Scientist: The target is a helix-turn-helix domain protein from Ruminococcus: MYTLYSTHTSGKIVTLYIHSFKPKRIPDFALNDNSTVSDRLKFYRISCGLMQKEIAAQIGVDRTTYARWENNVLSAYPLDKLTLLAEIFGCKVTDLLDEYNKFLINGQGSYIRNLQKKKSLTRCRLAELMSVSVGRVKDWESERKRVSMKCYVRLMEINK

The starting antibody Fv, numbered sequentially along each chain, is: VH: EVKLVESGGGLVQPGGSLRLSCATSGFDIGKYRMAWVRQPPGKALEWLAFISPSIFGGTTDYSASVKGRFTISRDNSQSILYLQMNTLRAEDSATYYCARTERPGGYFEYWGQGTLVTVSA VL: QVLMTQTPLSLPVSLGDQASISCRSSQSLDFFGYVDFLEWYLQKPGQSPKLLIYKASNRASGVPDRFSGSGSGTDFTLKISRVEAEDLGVYYCFQSLYDPETFGGGTKLEIK

In silico complex, binder last:
């Protein structure tokens, strides 16, 4: 399960450029829909020709903490740090999100309503397929309750 | 100093084609998400397209209004951004701006001065 | 596609007045409780747009402190504490969270 945190200690973000990197590096792997936040952080850092030490210093964390973020060890990502990383990499912060967190930010309610239309499913039918109450599906559609990662995976399988 | 200068606008007939250029200086065009935005006379701004940084594959995306007709591209060695516009329509008449997208939110801090495209019979 | 609705469409003022411009988005611009990805631009007559505010409330470089942005989620406001002649033009809100990125319809700030 992936968790994002918001940490507000300072409001100022300094937009400064990429530090020097003499040769351009090609990442060892390509990103895909199964790529984690950790995979994306590593991909963008290597693509920018930056060492973990350099990035850690720029965002105000120790190198060991940053290294853990890149290695899928145990992931809680401060949103302020994730935003600073996107600035350093020259990408949008949403480019650093895995597919589950993209699903959340793009509107789970619309996704679920469209799935029901596409598959000709009533709320009752969808609730049965998901092994949840009809009330839970209704809460998901209204976005009163967040879809869990487990339920997200089931939704993706039903939509296939 | 960051500068963007559009050129290539003009008068064109419906169904015609036109290529806009955006000459840039003061930054590495390949390191930024670049965009085209247009404004019909007396109307609101409309985002058209972006191209991602080259180190991230240079992927592109388009608004529904121009998808399939317009192509964004760039030449990093000459620091020029392009917009190839095909199958032009009267509703494409506008001032066209290039802009550098700032991160992390994708907003535009630096804009060119614009180039006018008029599509009329 | 995210719809951005600005009100009013036209705002006549006298120099020195306070002005307030509203922007509503059809989807929340909140990034998981951290920031809202909402920008404000000013386009003066005959000029290209210039950034005033980013992330809902941060003034861009060189923007006077009489400009302030506020709001969250779907409702945002730009305030000008004392309108000067150089502030006249069309103000646009812009959301930068969702693709495609979208502008509001504009609010014209003009002299009575």

Colleague: All structures and binding outcomes here are computed, not measured.

Scientist: VL D30, in CDR-L1, only grazes target I105. Which is predicted to bind more tightly, the D30N variant or the starting design?

Colleague: The variant, by a wide margin, so it becomes the working design. Asparagine still just brushes I105, while VL F31 loses target L79 and VL Y34 loses target T83. Removing a negative charge may help, but the contacts don't explain the gain.

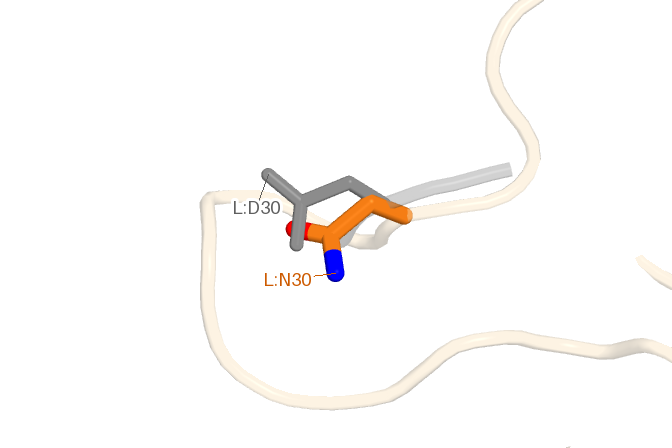
VL D30N, with no target residue close enough to draw; close-ups show old side chains in gray, new ones in orange and target residues in blue. In every panel, a dashed line is a polar contact in that particular model; the description keeps to bonds found in a majority of the models.

Scientist: VL Y34 rests against target L79 and D80, and VL D99 forms a salt bridge with target K92. What do Y34Q and D99E do together?

Colleague: They sharply weaken predicted binding and are dropped. The variant cannot be placed reliably on the target. Losing the ring or lengthening the acid could each spoil the fit.

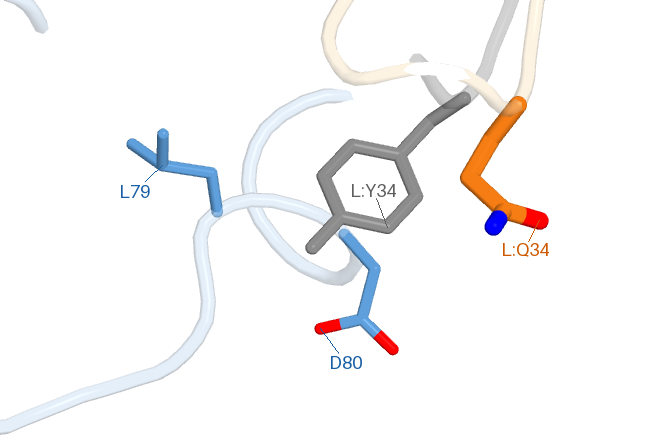
VL Y34Q, laid onto the earlier design's pose, with target L79 and D80.

Scientist: In CDR-H3, VH E102 has no consistent target contact, and VH P104 lies against target A86 and E87. Which direction does binding move with E102G and P104R?

Colleague: Upward, in the prediction, and both are kept. G102 stays clear of the target, and R104 lies against E87. VH I55 gains target C48, while VL F31 and Y34 regain L79 and T83. A more flexible or more positive loop may settle better beside E87, though neither mutation can take sole credit.

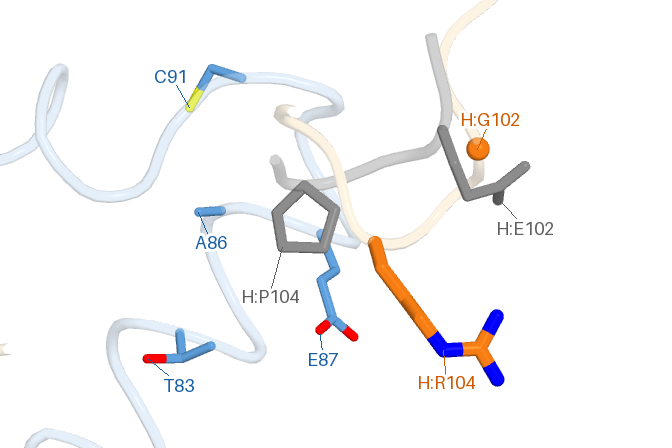
VH P104R and E102G with target T83, A86, E87 and C91.

Scientist: Now take VH R104, against target E87, and VL S96, which skims target K92. Assuming a variant with R104G and S96G were built, would it beat the working design?

Colleague: Probably not; they'd be even, so nothing changes. G104 keeps a faint contact with E87, and G96 has no steady partner. VL F31 swaps target L79 for L82, and VL Y34 loses T83. Neither replaced side chain seems essential.

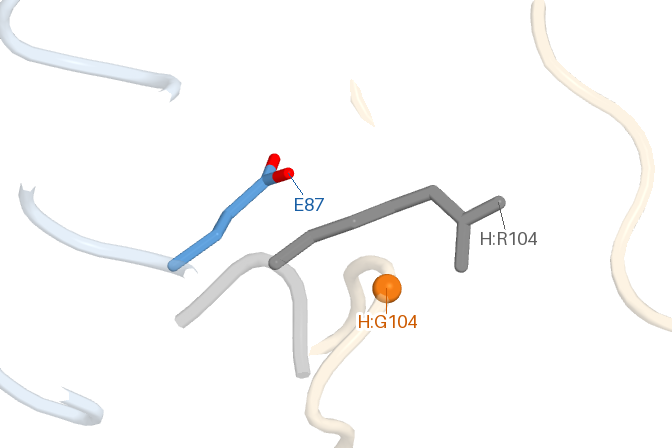
VH R104G with target E87.

Scientist: VL F37 touches target V93. VL Y98 lies against target I105 and hydrogen-bonds to its backbone. If the working design acquired F37Y and Y98L, where would binding go?

Colleague: Upward, most likely, and both are carried forward. Y37 keeps the V93 contact, while L98 gives up the hydrogen bond and only brushes target I105 and N106. That bond appears dispensable, but the contacts don't reveal which mutation helps.

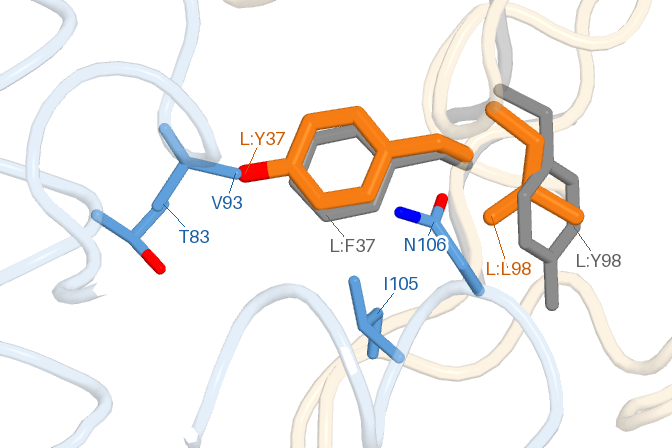
VL Y98L and F37Y with target T83, V93, I105 and N106.

Scientist: VH G106 makes no lasting target contact, and VL E101 forms a salt bridge with target K92. Do G106L and E101P hurt binding?

Colleague: Yes, the predicted loss is large, and both are discarded. L106 reaches target C91 and K92, and VH R33 gains a salt bridge with target D95, but P101 loses the bridge to K92. That lysine may need its acidic partner, or the new residues may distort their loops.

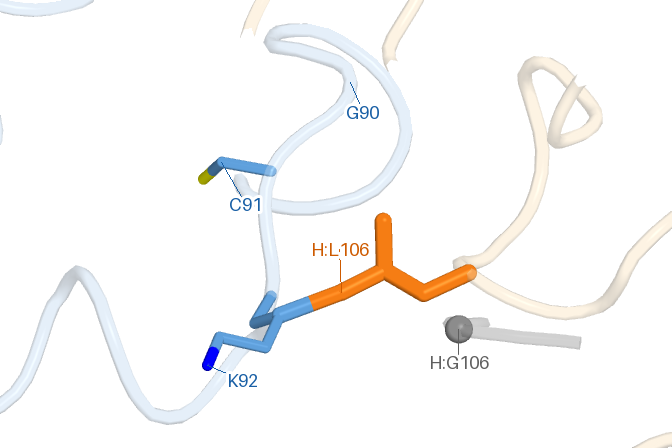
VH G106L with target G90, C91 and K92.

Scientist: VH R103 hydrogen-bonds to the backbone of target I88, and VL Y37 sits against target V93. Which should bind more tightly, the variant with R103Y and Y37L or the working design?

Colleague: The working design is predicted to, and it stays. Y103 lies along target G90, C91 and K92 without the hydrogen bond, and L37 hardly reaches V93. VH F56 also loses C91, and VL Y34 loses T83. Arginine's bond, the ring at VL 37, or both may matter.

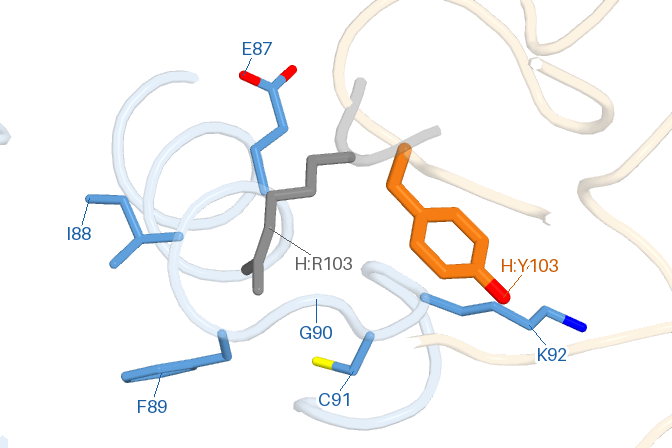
VH R103Y with target E87, I88, F89, G90, C91 and K92.

Scientist: What about VH R103K, at that same contact with I88, together with VL L97E, where the leucine touches target I105?

Colleague: Predicted binding weakens greatly, so neither is kept. No dependable binding arrangement emerges. Lysine retains the charge but lacks arginine's reach and hydrogen-bonding geometry, and glutamate puts a charge where a hydrophobic contact was. Either could be responsible.

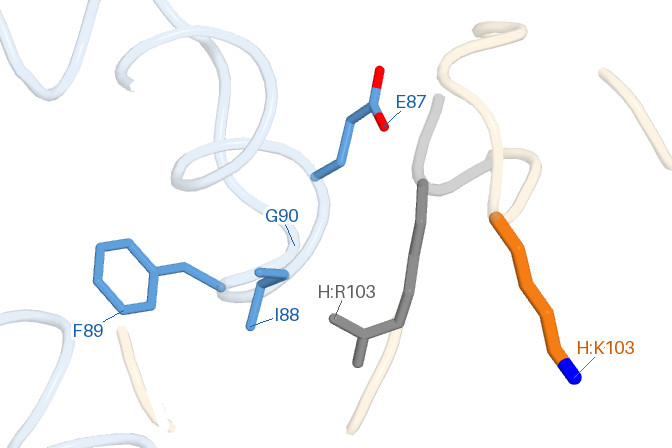
VH R103K, laid onto the earlier design's pose, with target E87, I88, F89 and G90.

Scientist: VH K31 has no regular target partner, and VL L98 lightly touches target I105 and N106. Which way does binding move with K31R and L98R?

Colleague: Steeply downward, as modelled, so the working design stands. R98 hydrogen-bonds to the I105 backbone, while R31 comes near the positively charged target K24. Repulsion there, or the cost of confining a charged side chain beside I105, may outweigh the new bond.

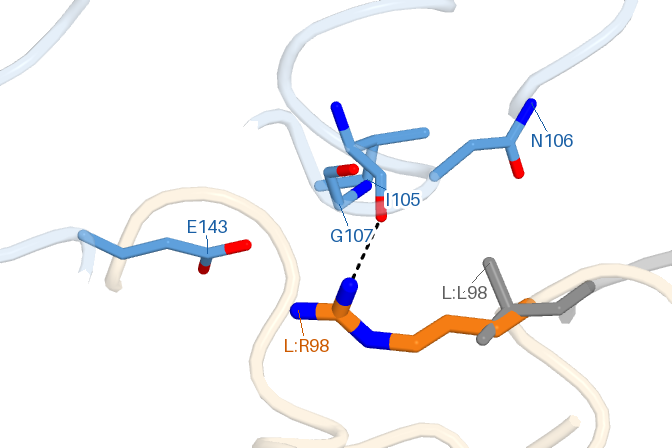
VL L98R with target I105, N106, G107 and E143.

Scientist: VH R104 contacts target E87, and VL Y34 covers target L79, D80 and T83. Would a variant with R104T and Y34F beat the working design?

Colleague: Probably not; they're predicted to be level, and it isn't adopted. T104 still meets E87. F34 keeps L79 and D80, while VL F31 and V35 pick up T83. The tyrosine hydroxyl looks optional, and VH 104 again seems tolerant.

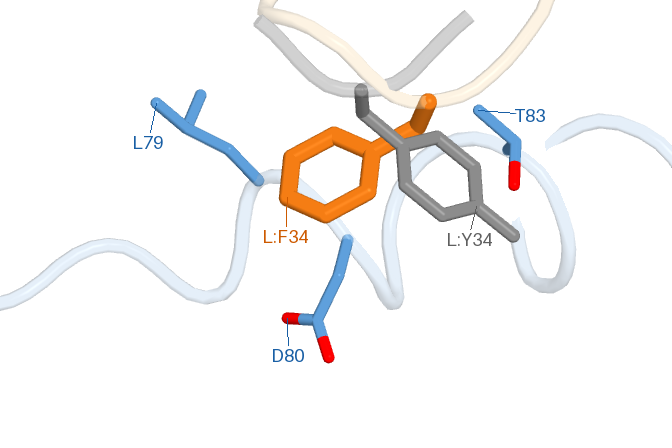
VL Y34F with target L79, D80 and T83.

Scientist: Suppose the working design acquired only VL L98Q, replacing that light touch on target I105 and N106. Where would binding go?

Colleague: Downward, most likely, so leucine stays. Q98 hydrogen-bonds to the I105 backbone and lies against N106. With just one mutation, the comparison is direct: the extra bond brings no net benefit, perhaps because it doesn't repay stripping water from a polar side chain.

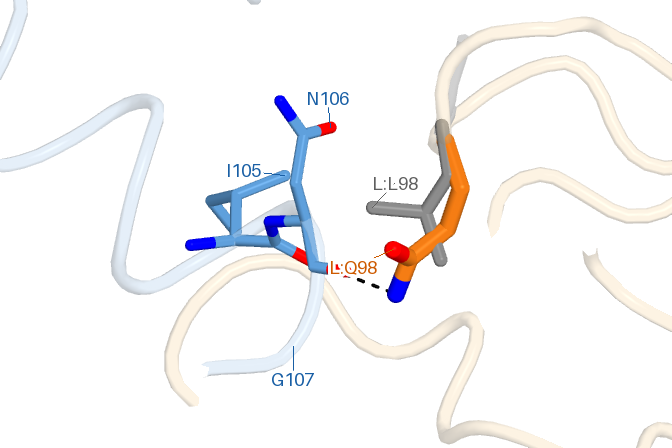
VL L98Q, with the old binder laid onto the new pose, beside target I105, N106 and G107.

Scientist: VL Y37 meets target V93, and VL L97 meets target I105. Do Y37F and L97I hurt binding?

Colleague: Yes, predicted binding falls, and both are set aside. F37 still touches V93, and I97 adds target T94 to I105, but VH F56 loses target C91. The missing hydroxyl or isoleucine's different branching might shift the fit; this pair doesn't separate them.

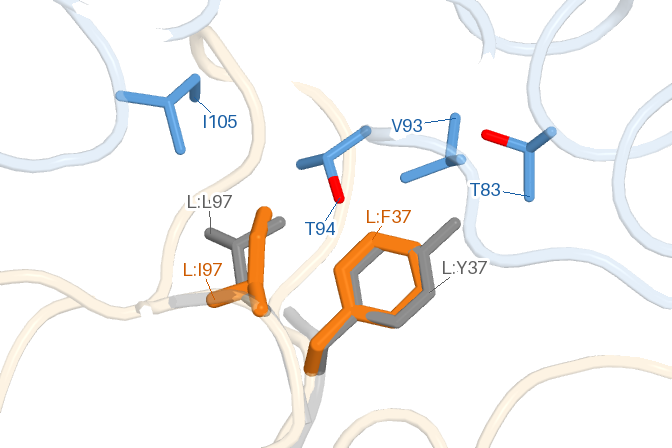
VL L97I and Y37F, with the old binder laid onto the new pose, beside target T83, V93, T94 and I105.

Scientist: VH I55, in CDR-H2, rests on target C48. Which is expected to bind more tightly, the I55Q variant or the working design?

Colleague: Neither; they look equivalent in the prediction, so isoleucine remains. Q55 brushes target R25, S47, C48 and F89. This seems to be an edge position, where diffuse contact can replace a small hydrophobic one.

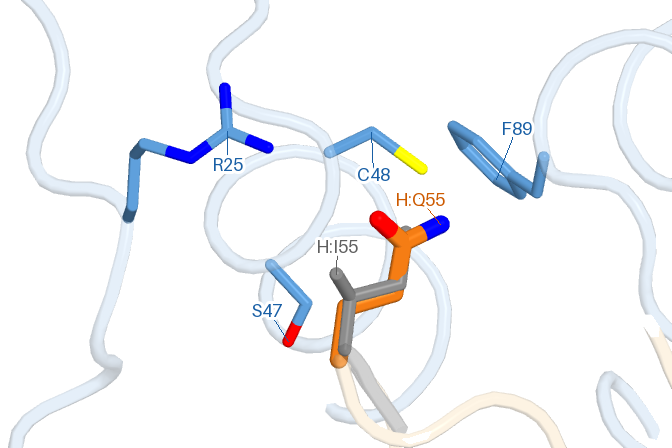
VH I55Q with target R25, S47, C48 and F89.

Scientist: VL Y34 spans target L79, D80 and T83, and VL L98 skims target I105 and N106. What do Y34L and L98Y do to binding?

Colleague: They weaken it greatly in the prediction and aren't kept. L34 holds L79 and D80 but loses T83, and Y98 lies against I105 and N106. VL F31 and F32 both lose target L97, and VH F56 loses C91. Since phenylalanine is tolerated at VL 34, the lost ring is a plausible cause, though Y98 may contribute.

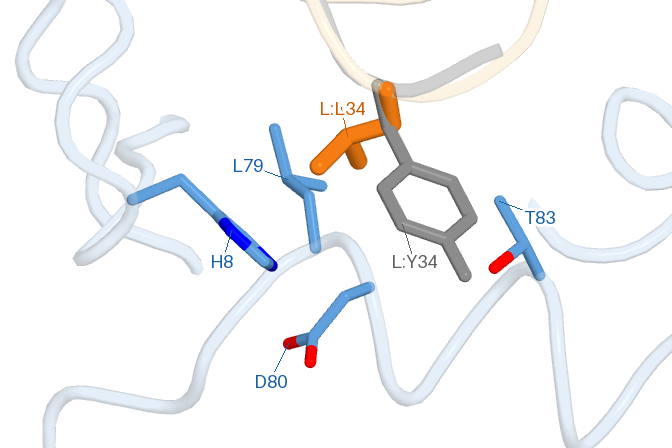
VL Y34L, with the old binder laid onto the new pose, beside target H8, L79, D80 and T83.

Scientist: Which design comes out best overall?

Colleague: The one carrying VH E102G and P104R with VL D30N, F37Y and Y98L. Its modelled interface is confident, and it is predicted to bind far better than the start: VH: EVKLVESGGGLVQPGGSLRLSCATSGFDIGKYRMAWVRQPPGKALEWLAFISPSIFGGTTDYSASVKGRFTISRDNSQSILYLQMNTLRAEDSATYYCARTGRRGGYFEYWGQGTLVTVSA VL: QVLMTQTPLSLPVSLGDQASISCRSSQSLNFFGYVDYLEWYLQKPGQSPKLLIYKASNRASGVPDRFSGSGSGTDFTLKISRVEAEDLGVYYCFQSLLDPETFGGGTKLEIK

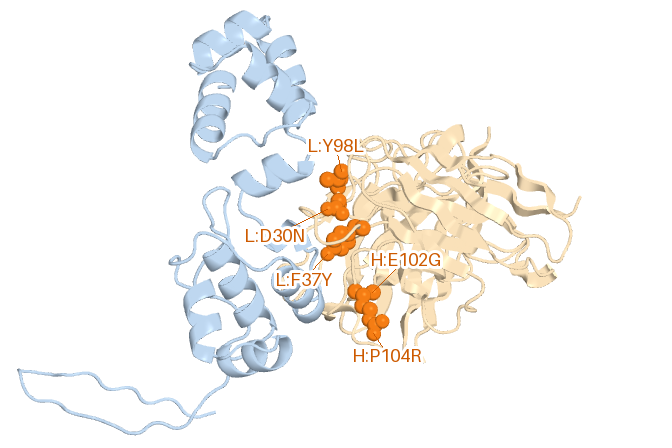
The whole final complex, with the target pale blue, the binder pale orange and side chains that differ from the start as orange spheres.

Scientist: So what does this target want from a binder?

Colleague: The predictions favor aromatic and hydrophobic cover. VL F31, F32, Y34, Y37 and L97 spread over the target surface formed by L79, T83, V93, L97 and I105, while VH F56 covers target Y44, S47, C48, F89 and C91. The roles of F31, F32 and F56 are inferred from contacts alone.

Around that, the favored design has acidic VL D99 and E101 pairing with target K92, VL K55 pairing with target E87, and VH R103 bonding to the target I88 backbone. Single mutations support asparagine over aspartate at VL 30 and leucine over glutamine at VL 98. VH 55 and 104 look tolerant.

The predictions discourage adding a polar side chain at VL 98 just for a hydrogen bond. On the less certain evidence of paired mutations, they also discourage removing the rings at VL 34 and 37, replacing VH R103 or VL L97, and disturbing the acids around target K92.